Student: The target is a YlbF family regulator from Lactococcus: MLIINEQLFEIDDLIDEVVKDFLELLEVATYRALKKAFEEDEDLQSKLRLLTDNQEYIAFRPELAQLRKEILLNEKVYQLRVAENDLQELLSELTKDISSVISEHIFVDENLPLKGGSRHGRHH

The starting nanobody, numbered sequentially along its chain, is: QLQLVESGGGLVQAGGSLRLSCTASGSALKMGWFRQGPGKEREFVAVIDLDNGFTYYVDSVKGRFTISRDNAKNTLYLQMNSLKSEDTAVYYCAARLAPSLLRTYWGKGTRVTVSS

Predicted structure:
């Protein structure tokens, strides 16, 4: 039990370190700063709530269409969208890195049924 | 191996200005500044994307700090105006080399102390 507990603490520490290092990537730090600024802008947030609460009426009410346009042209909204796209790319790279390391340590025999998701013997 | 060397820190009175420099030994995709105040976690200050020139700032410094780069010298600057005691920290230069390399390169830091 002591050996298992020490290994779990070591794994937890390594996970915490990975999370800390990832959160300090410039793209992640930028996203977090922009997200915070977006959430703390009370005027923008009240406009968003009004639009969200009435989204089914946007096609019928010109003032809601104008409000949507104002939100979409807001600099904080634009910058946050760019940062979100950058973050999505980084998360994809992290997933790819983890998958690559795992795949390098796992060899799968080409003859195993795991590749047999193909059903070549059946035609329709 | 990317090396980052900061300079320009020092002691300054509130309301004053400082200009930090960071010289990189090689090319980077993005460069930026973080800071760590006494007893605090390291926090993001500003970044510049070196491909398109876009800059981003934490709200507490926006309008007071300006990040910029001298393209010819591969040197990053942080112009800090209207300094407040809350800006007291060790300032770190940081760099990202490529999207597929999930690693931040750090300088050793330069100390900024803002006295009231």
């Amino acid at each position: 039990m002591l050996i298992i507990n020490e290994q779990l603490f070591e794994i937890d520490d390594l996970i915490d370190e990975v999370v800390k290092d990832f959160l300090e990537l410039l793209e992640v730090a930028t996203y977090r700063a922009l997200k915070k600024a977006f959430e703390e802008d009370e005027d923008l947030q009240s406009k968003l709530r009004l639009l969200t609460d009435n989204q089914e009426y946007i096609a019928f009410r010109p003032e809601l269409a104008q409000l949507r346009k104002e939100i979409l042209l807001n600099e904080k909204v634009y910058q946050l969208r760019v940062a979100e796209n950058d973050l999505q790319e980084l998360l994809s790279e992290l997933t790819k890195d983890i998958s690559s390391v795992i795949s390098e340590h796992i060899f799968v025999d080409e003859n195993l049924p795991l590749k047999g998701g193909s059903r070549h013997g059946r035609h329709h | 191996q990317l090396q980052l060397v900061e300079s320009g820190g020092g002691l300054v009175q509130a309301g004053g200005s400082l200009r930090l420099s960071c010289t990189a030994s090689g090319s980077a995709l993005k460069m930026g500044w973080f800071r760590q105040g006494p007893g605090k976690e390291r926090e993001f200050v500003a970044v510049i994307d070196l491909d398109n020139g876009f800059t981003y700032y934490v709200d507490s410094v926006k309008g007071r700090f300006t990040i910029s780069r001298d393209n010819a010298k591969n040197t990053l600057y942080l112009q800090m105006n209207s300094l407040k005691s809350e800006d007291t920290a060790v300032y770190y230069c940081a760099a990202r080399l490529a999207p597929s390399l999930l690693r931040t390169y750090w300088g050793k830091g330069t100390r900024v102390t803002v006295s009231s």

Tutor: All the structures and binding outcomes here are in silico predictions, not measurements.

Student: What does K30E do to the binder?

Tutor: It is predicted to weaken binding greatly. The binder's Lys30 rests against the target's Glu27, and with glutamate there the complex cannot be modelled reliably. Replacing a positive charge with a negative one beside an acidic residue probably causes repulsion. The starting design remains the current lead.

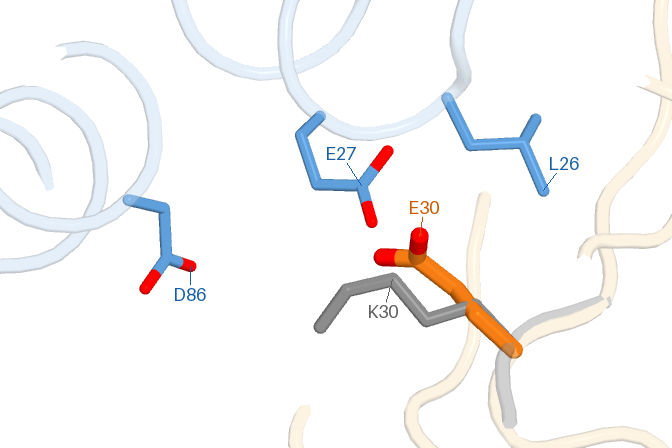
K30E near target Leu26, Glu27 and Asp86, with the old side chain gray, the new one orange and target residues blue. In every panel, a dashed line is a polar contact in that particular model; only those that persist from model to model count as bonds in the text.

Student: And Y56R?

Tutor: That variant underperforms in silico. The binder's Tyr56 lies against target Thr30, Leu34 and Gln79, whereas the arginine variant has no dependable placement. A flat ring may suit this uncharged patch better than a flexible, charged side chain.

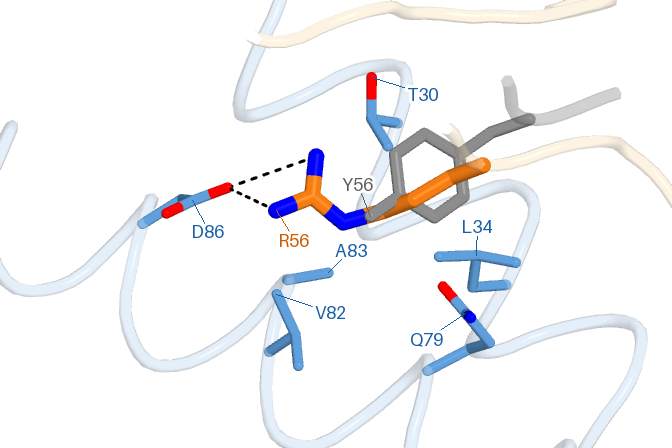
Y56R beside target Thr30, Leu34, Gln79 and Val82.

Student: What happens with G32F?

Tutor: Affinity is expected to fall sharply. The binder's Gly32 only grazes target Leu26, and phenylalanine leaves the binding arrangement uncertain. Glycine has no side chain, so there may simply be no room for a ring.

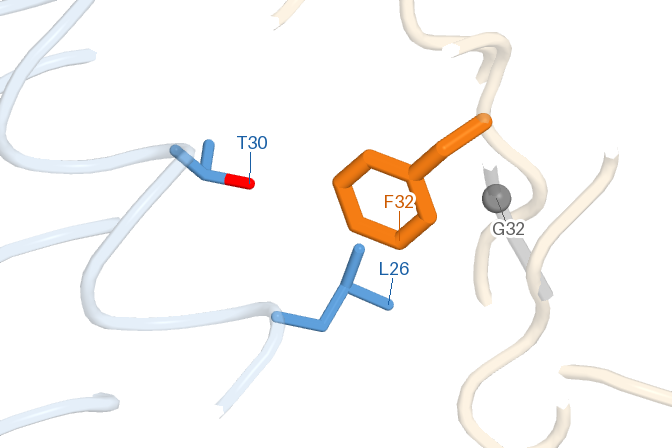
G32F with target Leu26 and Thr30.

Student: How about K30A/F54W/P99I?

Tutor: Together they are predicted to be very harmful. In the current lead, Lys30 meets target Glu27, while Phe54 skims target Tyr78 and Pro99 skims target Leu90 and Glu93. The variant yields no trustworthy complex. Losing the lysine beside an acid could matter, but the edits cannot be judged separately here.

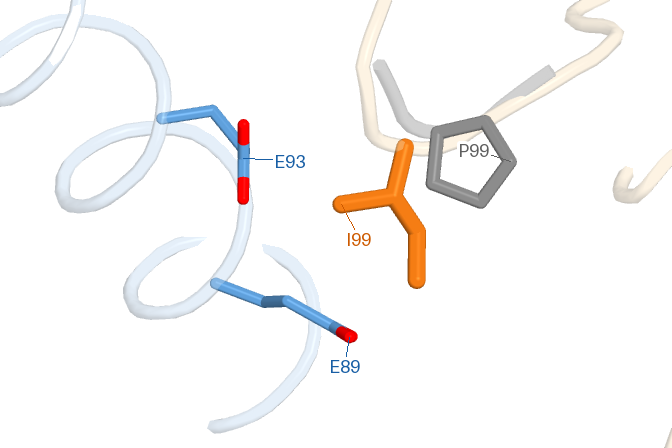
P99I, one of the combined edits, near target Glu89 and Glu93.

Student: What does G32N give?

Tutor: It underperforms badly in silico. The binder's faint contact between Gly32 and target Leu26 gives way to an unresolved arrangement. Asparagine is polar and smaller than phenylalanine, which suggests that the difficulty lies in adding a side chain at all.

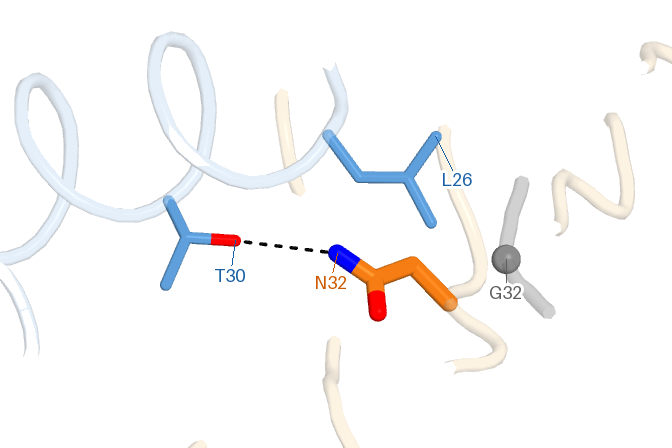
G32N next to target Leu26 and Thr30.

Student: And G32D/F54Y/R96Y?

Tutor: This set is expected to reduce affinity greatly, and no reliable complex emerges. The binder's Arg96 ordinarily lies along target Leu25, Leu26 and Glu27, forming a salt bridge to Glu27 that tyrosine cannot make. Phe54 has little contact to lose, but Gly32 is also replaced, so the blame cannot be assigned.

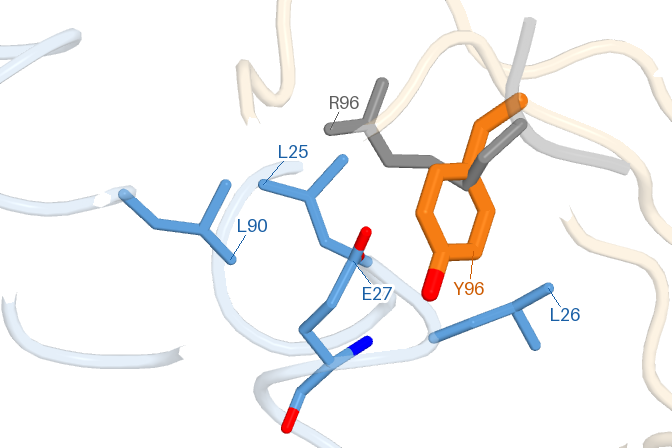
R96Y among target Leu25, Leu26, Glu27 and Leu90.

Student: How does A94I fare?

Tutor: Predicted binding is much weaker. Like Gly32, the binder's Ala94 just reaches target Leu26. The isoleucine variant cannot be placed with confidence, perhaps because a branched side chain crowds that leucine or disturbs the nanobody's own packing.

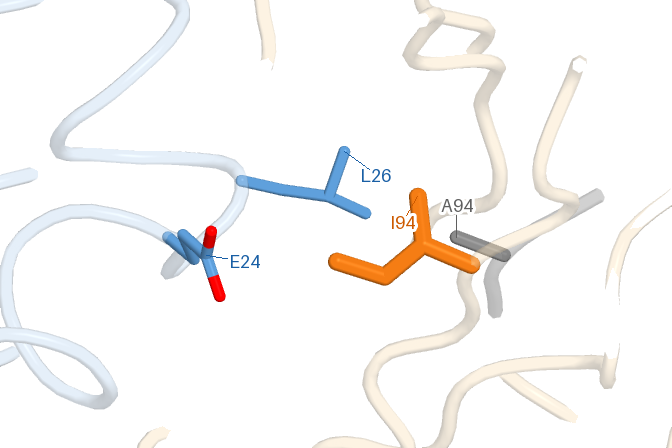
A94I near target Glu24 and Leu26.

Student: What about R103W?

Tutor: It is predicted to be very harmful. The binder's Arg103 only brushes target Leu25, and the variant has no convincing pose, so the contacts do not explain the loss. Its positive charge might help against this acidic target, but that is conjecture.

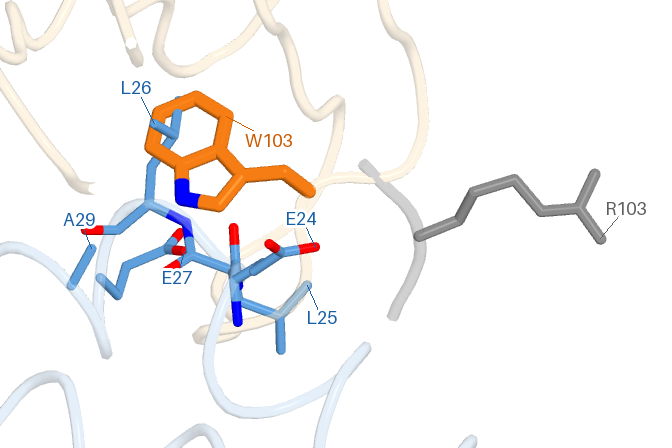
R103W with target Glu24, Leu25, Leu26 and Glu27.

Student: What does S100A do?

Tutor: It outperforms the starting design in silico and becomes the current lead. The binder's Ser100 lightly touches target Glu93 and Asp97, and alanine keeps only the touch on Glu93. That hardly explains the gain, though alanine may spare the cost of pulling water off a poorly paired hydroxyl.

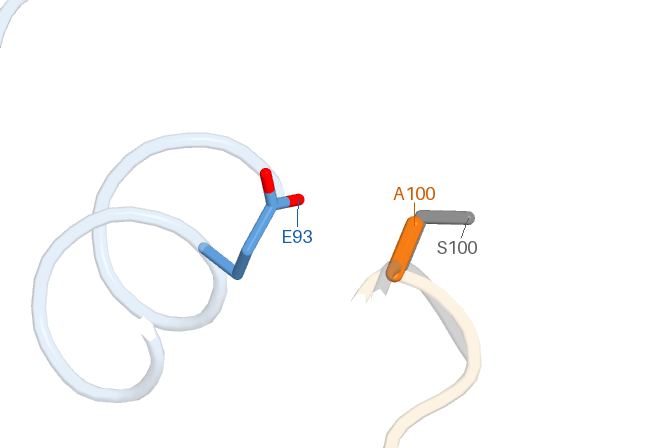
S100A beside target Glu93.

Student: With Ala100 carried forward, what about G32M/Y56N/R103F?

Tutor: The variant is expected to lose much of its affinity, and its placement is uncertain. It removes the binder's Tyr56 ring from target Thr30 and Leu34, adds bulk at Gly32 near target Leu26, and takes away Arg103 near target Leu25. Each position has already been sensitive alone, so any could contribute.

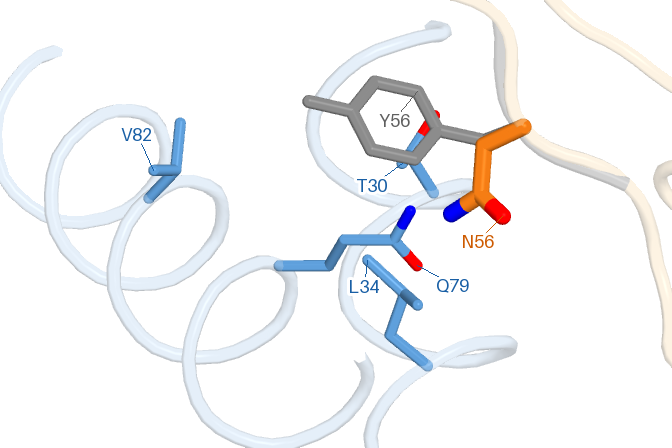
Y56N facing target Thr30, Leu34, Gln79 and Val82.

Student: And D49N/F54W/P99I?

Tutor: This combination is predicted to strengthen binding, and all three edits join S100A in the current lead. The binder's Trp54 settles against target Tyr78 and Gln79, where Phe54 had no lasting contact. Ile99 presses on target Asp86, Glu89 and Leu90, where proline only skimmed Leu90 and Glu93. Binder residue 49 has no steady contact either way, and Val47 loses its contact with target Thr30. The added packing is a plausible cause, though no edit is isolated. Since F54W/P99I also accompanied K30A, suspicion for that earlier loss now falls on removing the lysine.

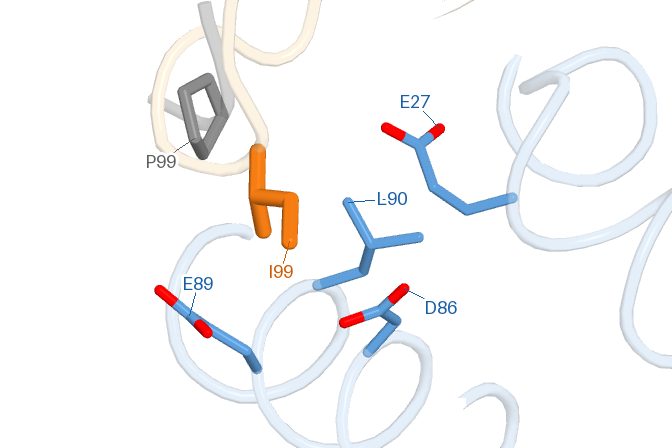
P99I among target Glu27, Asp86, Glu89 and Leu90.

Student: How does A100D compare with that design?

Tutor: It underperforms by a wide margin in silico. The binder's Ala100 now sits snugly against target Glu93, and aspartate leaves no credible complex. As with K30E, placing one carboxylate beside another is the likely problem.

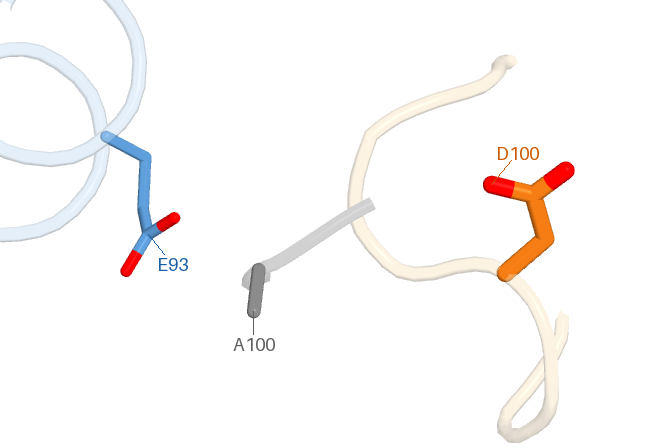
A100D next to target Glu93.

Student: What about the reversal W54F?

Tutor: It is predicted to be harmless, with no real gain, so the current lead keeps Trp54. Phenylalanine gives up the packing against target Tyr78 and Gln79, while the binder's Val47 regains target Thr30. Tryptophan therefore seems dispensable. The earlier gain more likely comes from P99I, given its contacts, although D49N is not excluded.

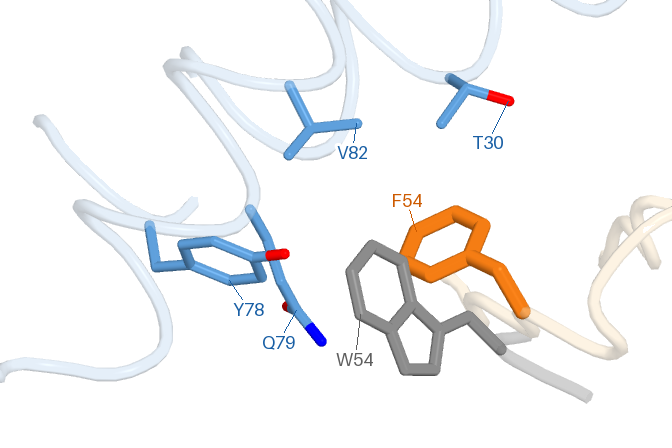
W54F near target Thr30, Tyr78, Gln79 and Val82.

Student: What comes of W54Q/Y56Q/T104A?

Tutor: These edits are predicted to weaken binding severely, and the nanobody shifts position. Its Gln54 only grazes target Tyr78 and Val82. Gln56 hydrogen-bonds to target Gln79, as Tyr56 does, but lacks the ring's packing against Thr30 and Leu34. Ala104 rests on target Leu25, which threonine only brushed. Elsewhere, the binder's Lys62 gains a salt bridge to target Glu75, while its Arg42 loses one to target Glu24. The new contacts apparently fail to repay those lost, but no single edit can be blamed.

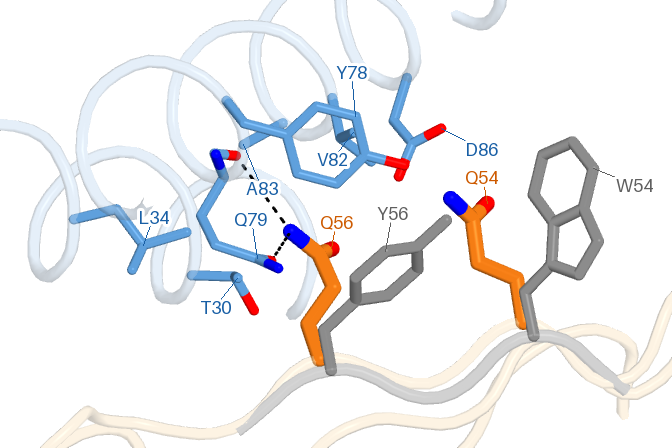
Y56Q and W54Q with target Thr30, Leu34, Tyr78, Gln79 and Val82.

Student: And L29I/K30R/A98S?

Tutor: Expected affinity is about the same, so the current lead stands. The binder's Lys30 lies against target Leu26 and Glu27, while arginine gives up Leu26 and forms salt bridges with Glu27 and Asp86. Binder residue 29 still just reaches target Glu27, and residue 98 still lacks a steady contact. Either positive residue seems acceptable at position 30. The bridges may add little because charged groups must shed water to pair.

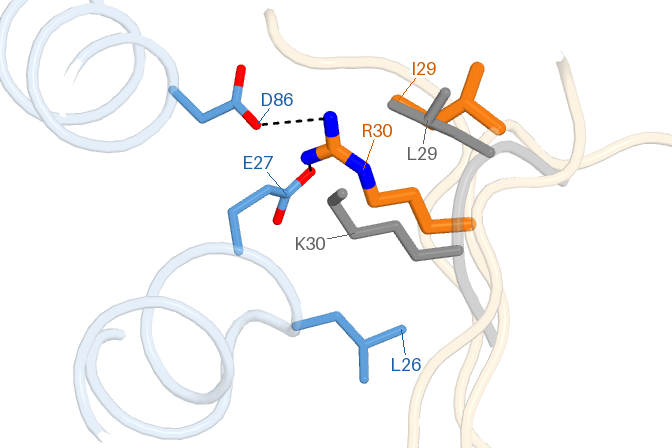
K30R and L29I near target Leu26, Glu27 and Asp86.

Student: What does R96G do?

Tutor: It is expected to reduce affinity steeply. The binder loses Arg96's packing along target Leu25, Leu26 and Glu27, and its salt bridge to Glu27, leaving a glancing touch on Leu26. The binder's Thr104 gains a hydrogen bond to that leucine's backbone, but its Phe34 and Tyr56 lose contact with target Glu24 and Thr30, respectively. This edit isolates the importance of Arg96, probably for both reach and charge.

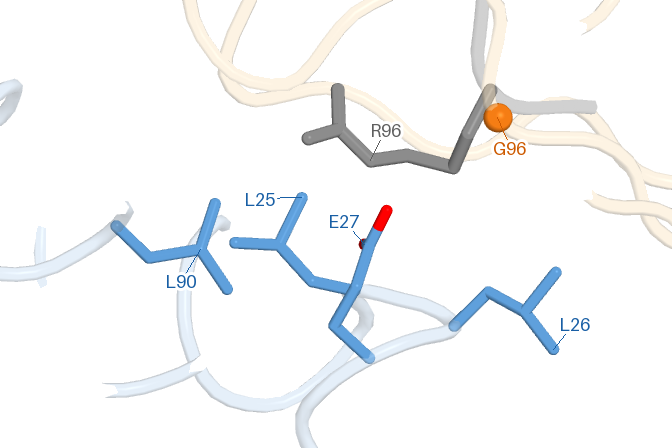
R96G beside target Leu25, Leu26, Glu27 and Leu90.

Student: How about I99Y?

Tutor: It performs on a par with the current lead in silico, and Ile99 stays. Tyrosine keeps the contacts with target Asp86, Glu89 and Leu90, reaches Glu27 and hydrogen-bonds to Asp86. The binder's Val47 regains target Thr30, but its Leu102 loses target Glu93. Either sizeable side chain seems to cover this patch adequately.

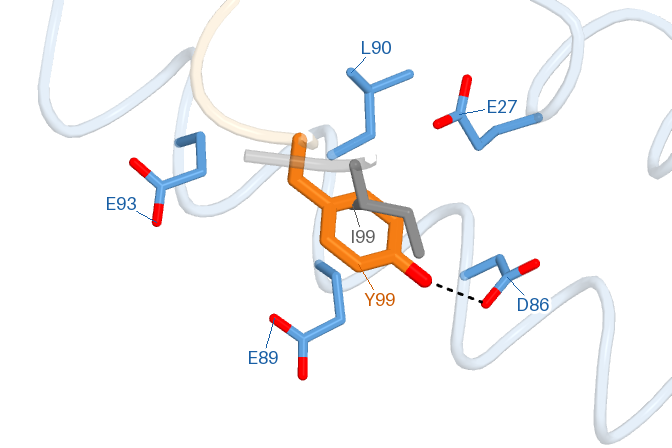
I99Y among target Glu27, Asp86, Glu89, Leu90 and Glu93.

Student: What happens with A94F?

Tutor: It is predicted to be highly harmful. The binder's Ala94 sits at the edge of target Leu26, and with phenylalanine no dependable arrangement appears. Both a branched and an aromatic replacement fare poorly, suggesting that the position needs to stay small.

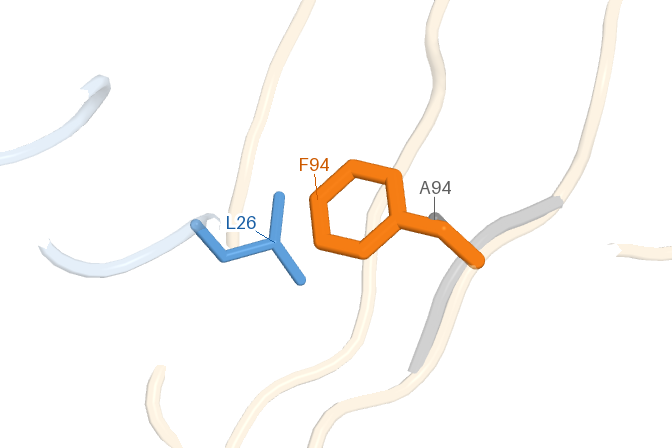
A94F next to target Leu26.

Student: And L29F/G32I/Y56Q?

Tutor: That variant underperforms heavily in silico and cannot be positioned reliably. In the current lead, Leu29 and Gly32 lightly touch target Glu27 and Leu26, respectively, while Tyr56 lies on target Thr30 and Leu34 and hydrogen-bonds to Gln79. Crowding at position 32 and losing the ring would both fit earlier results, while the effect of L29F is unknown.

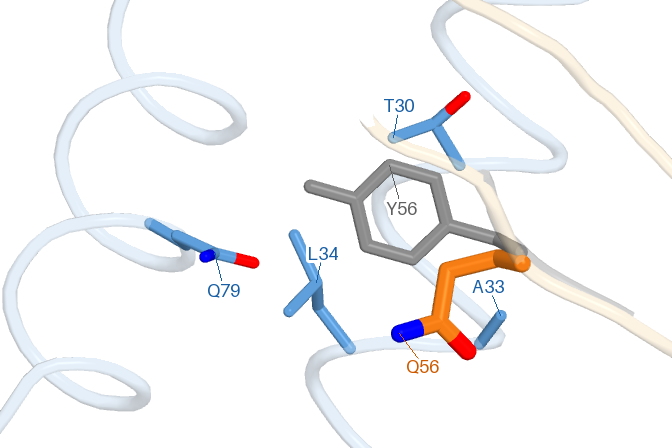
Y56Q facing target Thr30, Ala33, Leu34 and Gln79.

Student: Which design is best overall?

Tutor: The one carrying D49N/F54W/P99I/S100A. It far outperforms the starting design in silico, with moderate confidence in its modelled interface.

Its sequence is: QLQLVESGGGLVQAGGSLRLSCTASGSALKMGWFRQGPGKEREFVAVINLDNGWTYYVDSVKGRFTISRDNAKNTLYLQMNSLKSEDTAVYYCAARLAIALLRTYWGKGTRVTVSS

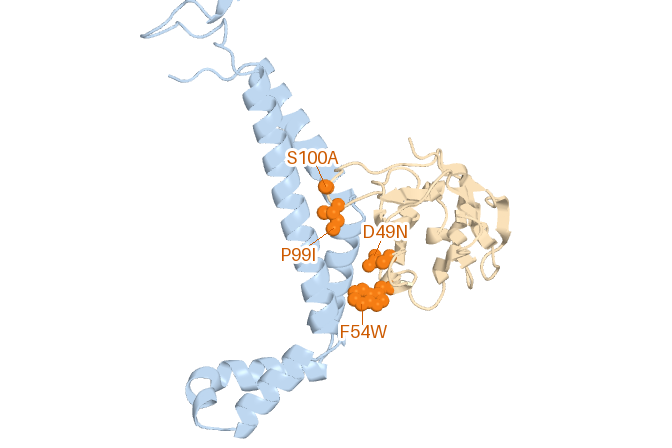
The final complex, with the target pale blue, the binder pale orange and the side chains that differ from the start as orange spheres.

Student: So what does this target want from a binder?

Tutor: The predictions favor positive charge near its acids and close packing over its leucines. Around target Leu26 and Glu27, that means arginine at binder position 96 and lysine or arginine at 30. Tyrosine at 56 suits target Thr30, Leu34 and Gln79. Isoleucine or tyrosine at 99 covers target Asp86, Glu89 and Leu90, and alanine at 100 fits beside target Glu93. Position 54 accepts tryptophan or phenylalanine.

In the modelled complex, the binder's Phe34, Phe44 and Val47 also surround target Leu26, its Arg42 and Trp106 engage target Glu24, and its Leu102 meets target Leu90, Glu93 and Leu94, although no variant tests those positions.

The predictions argue against acidic residues at binder positions 30 and 100, against giving up Tyr56, Arg96 or Arg103, and against enlarging Gly32 or Ala94, whose small size seems to matter despite their slight contact with the target.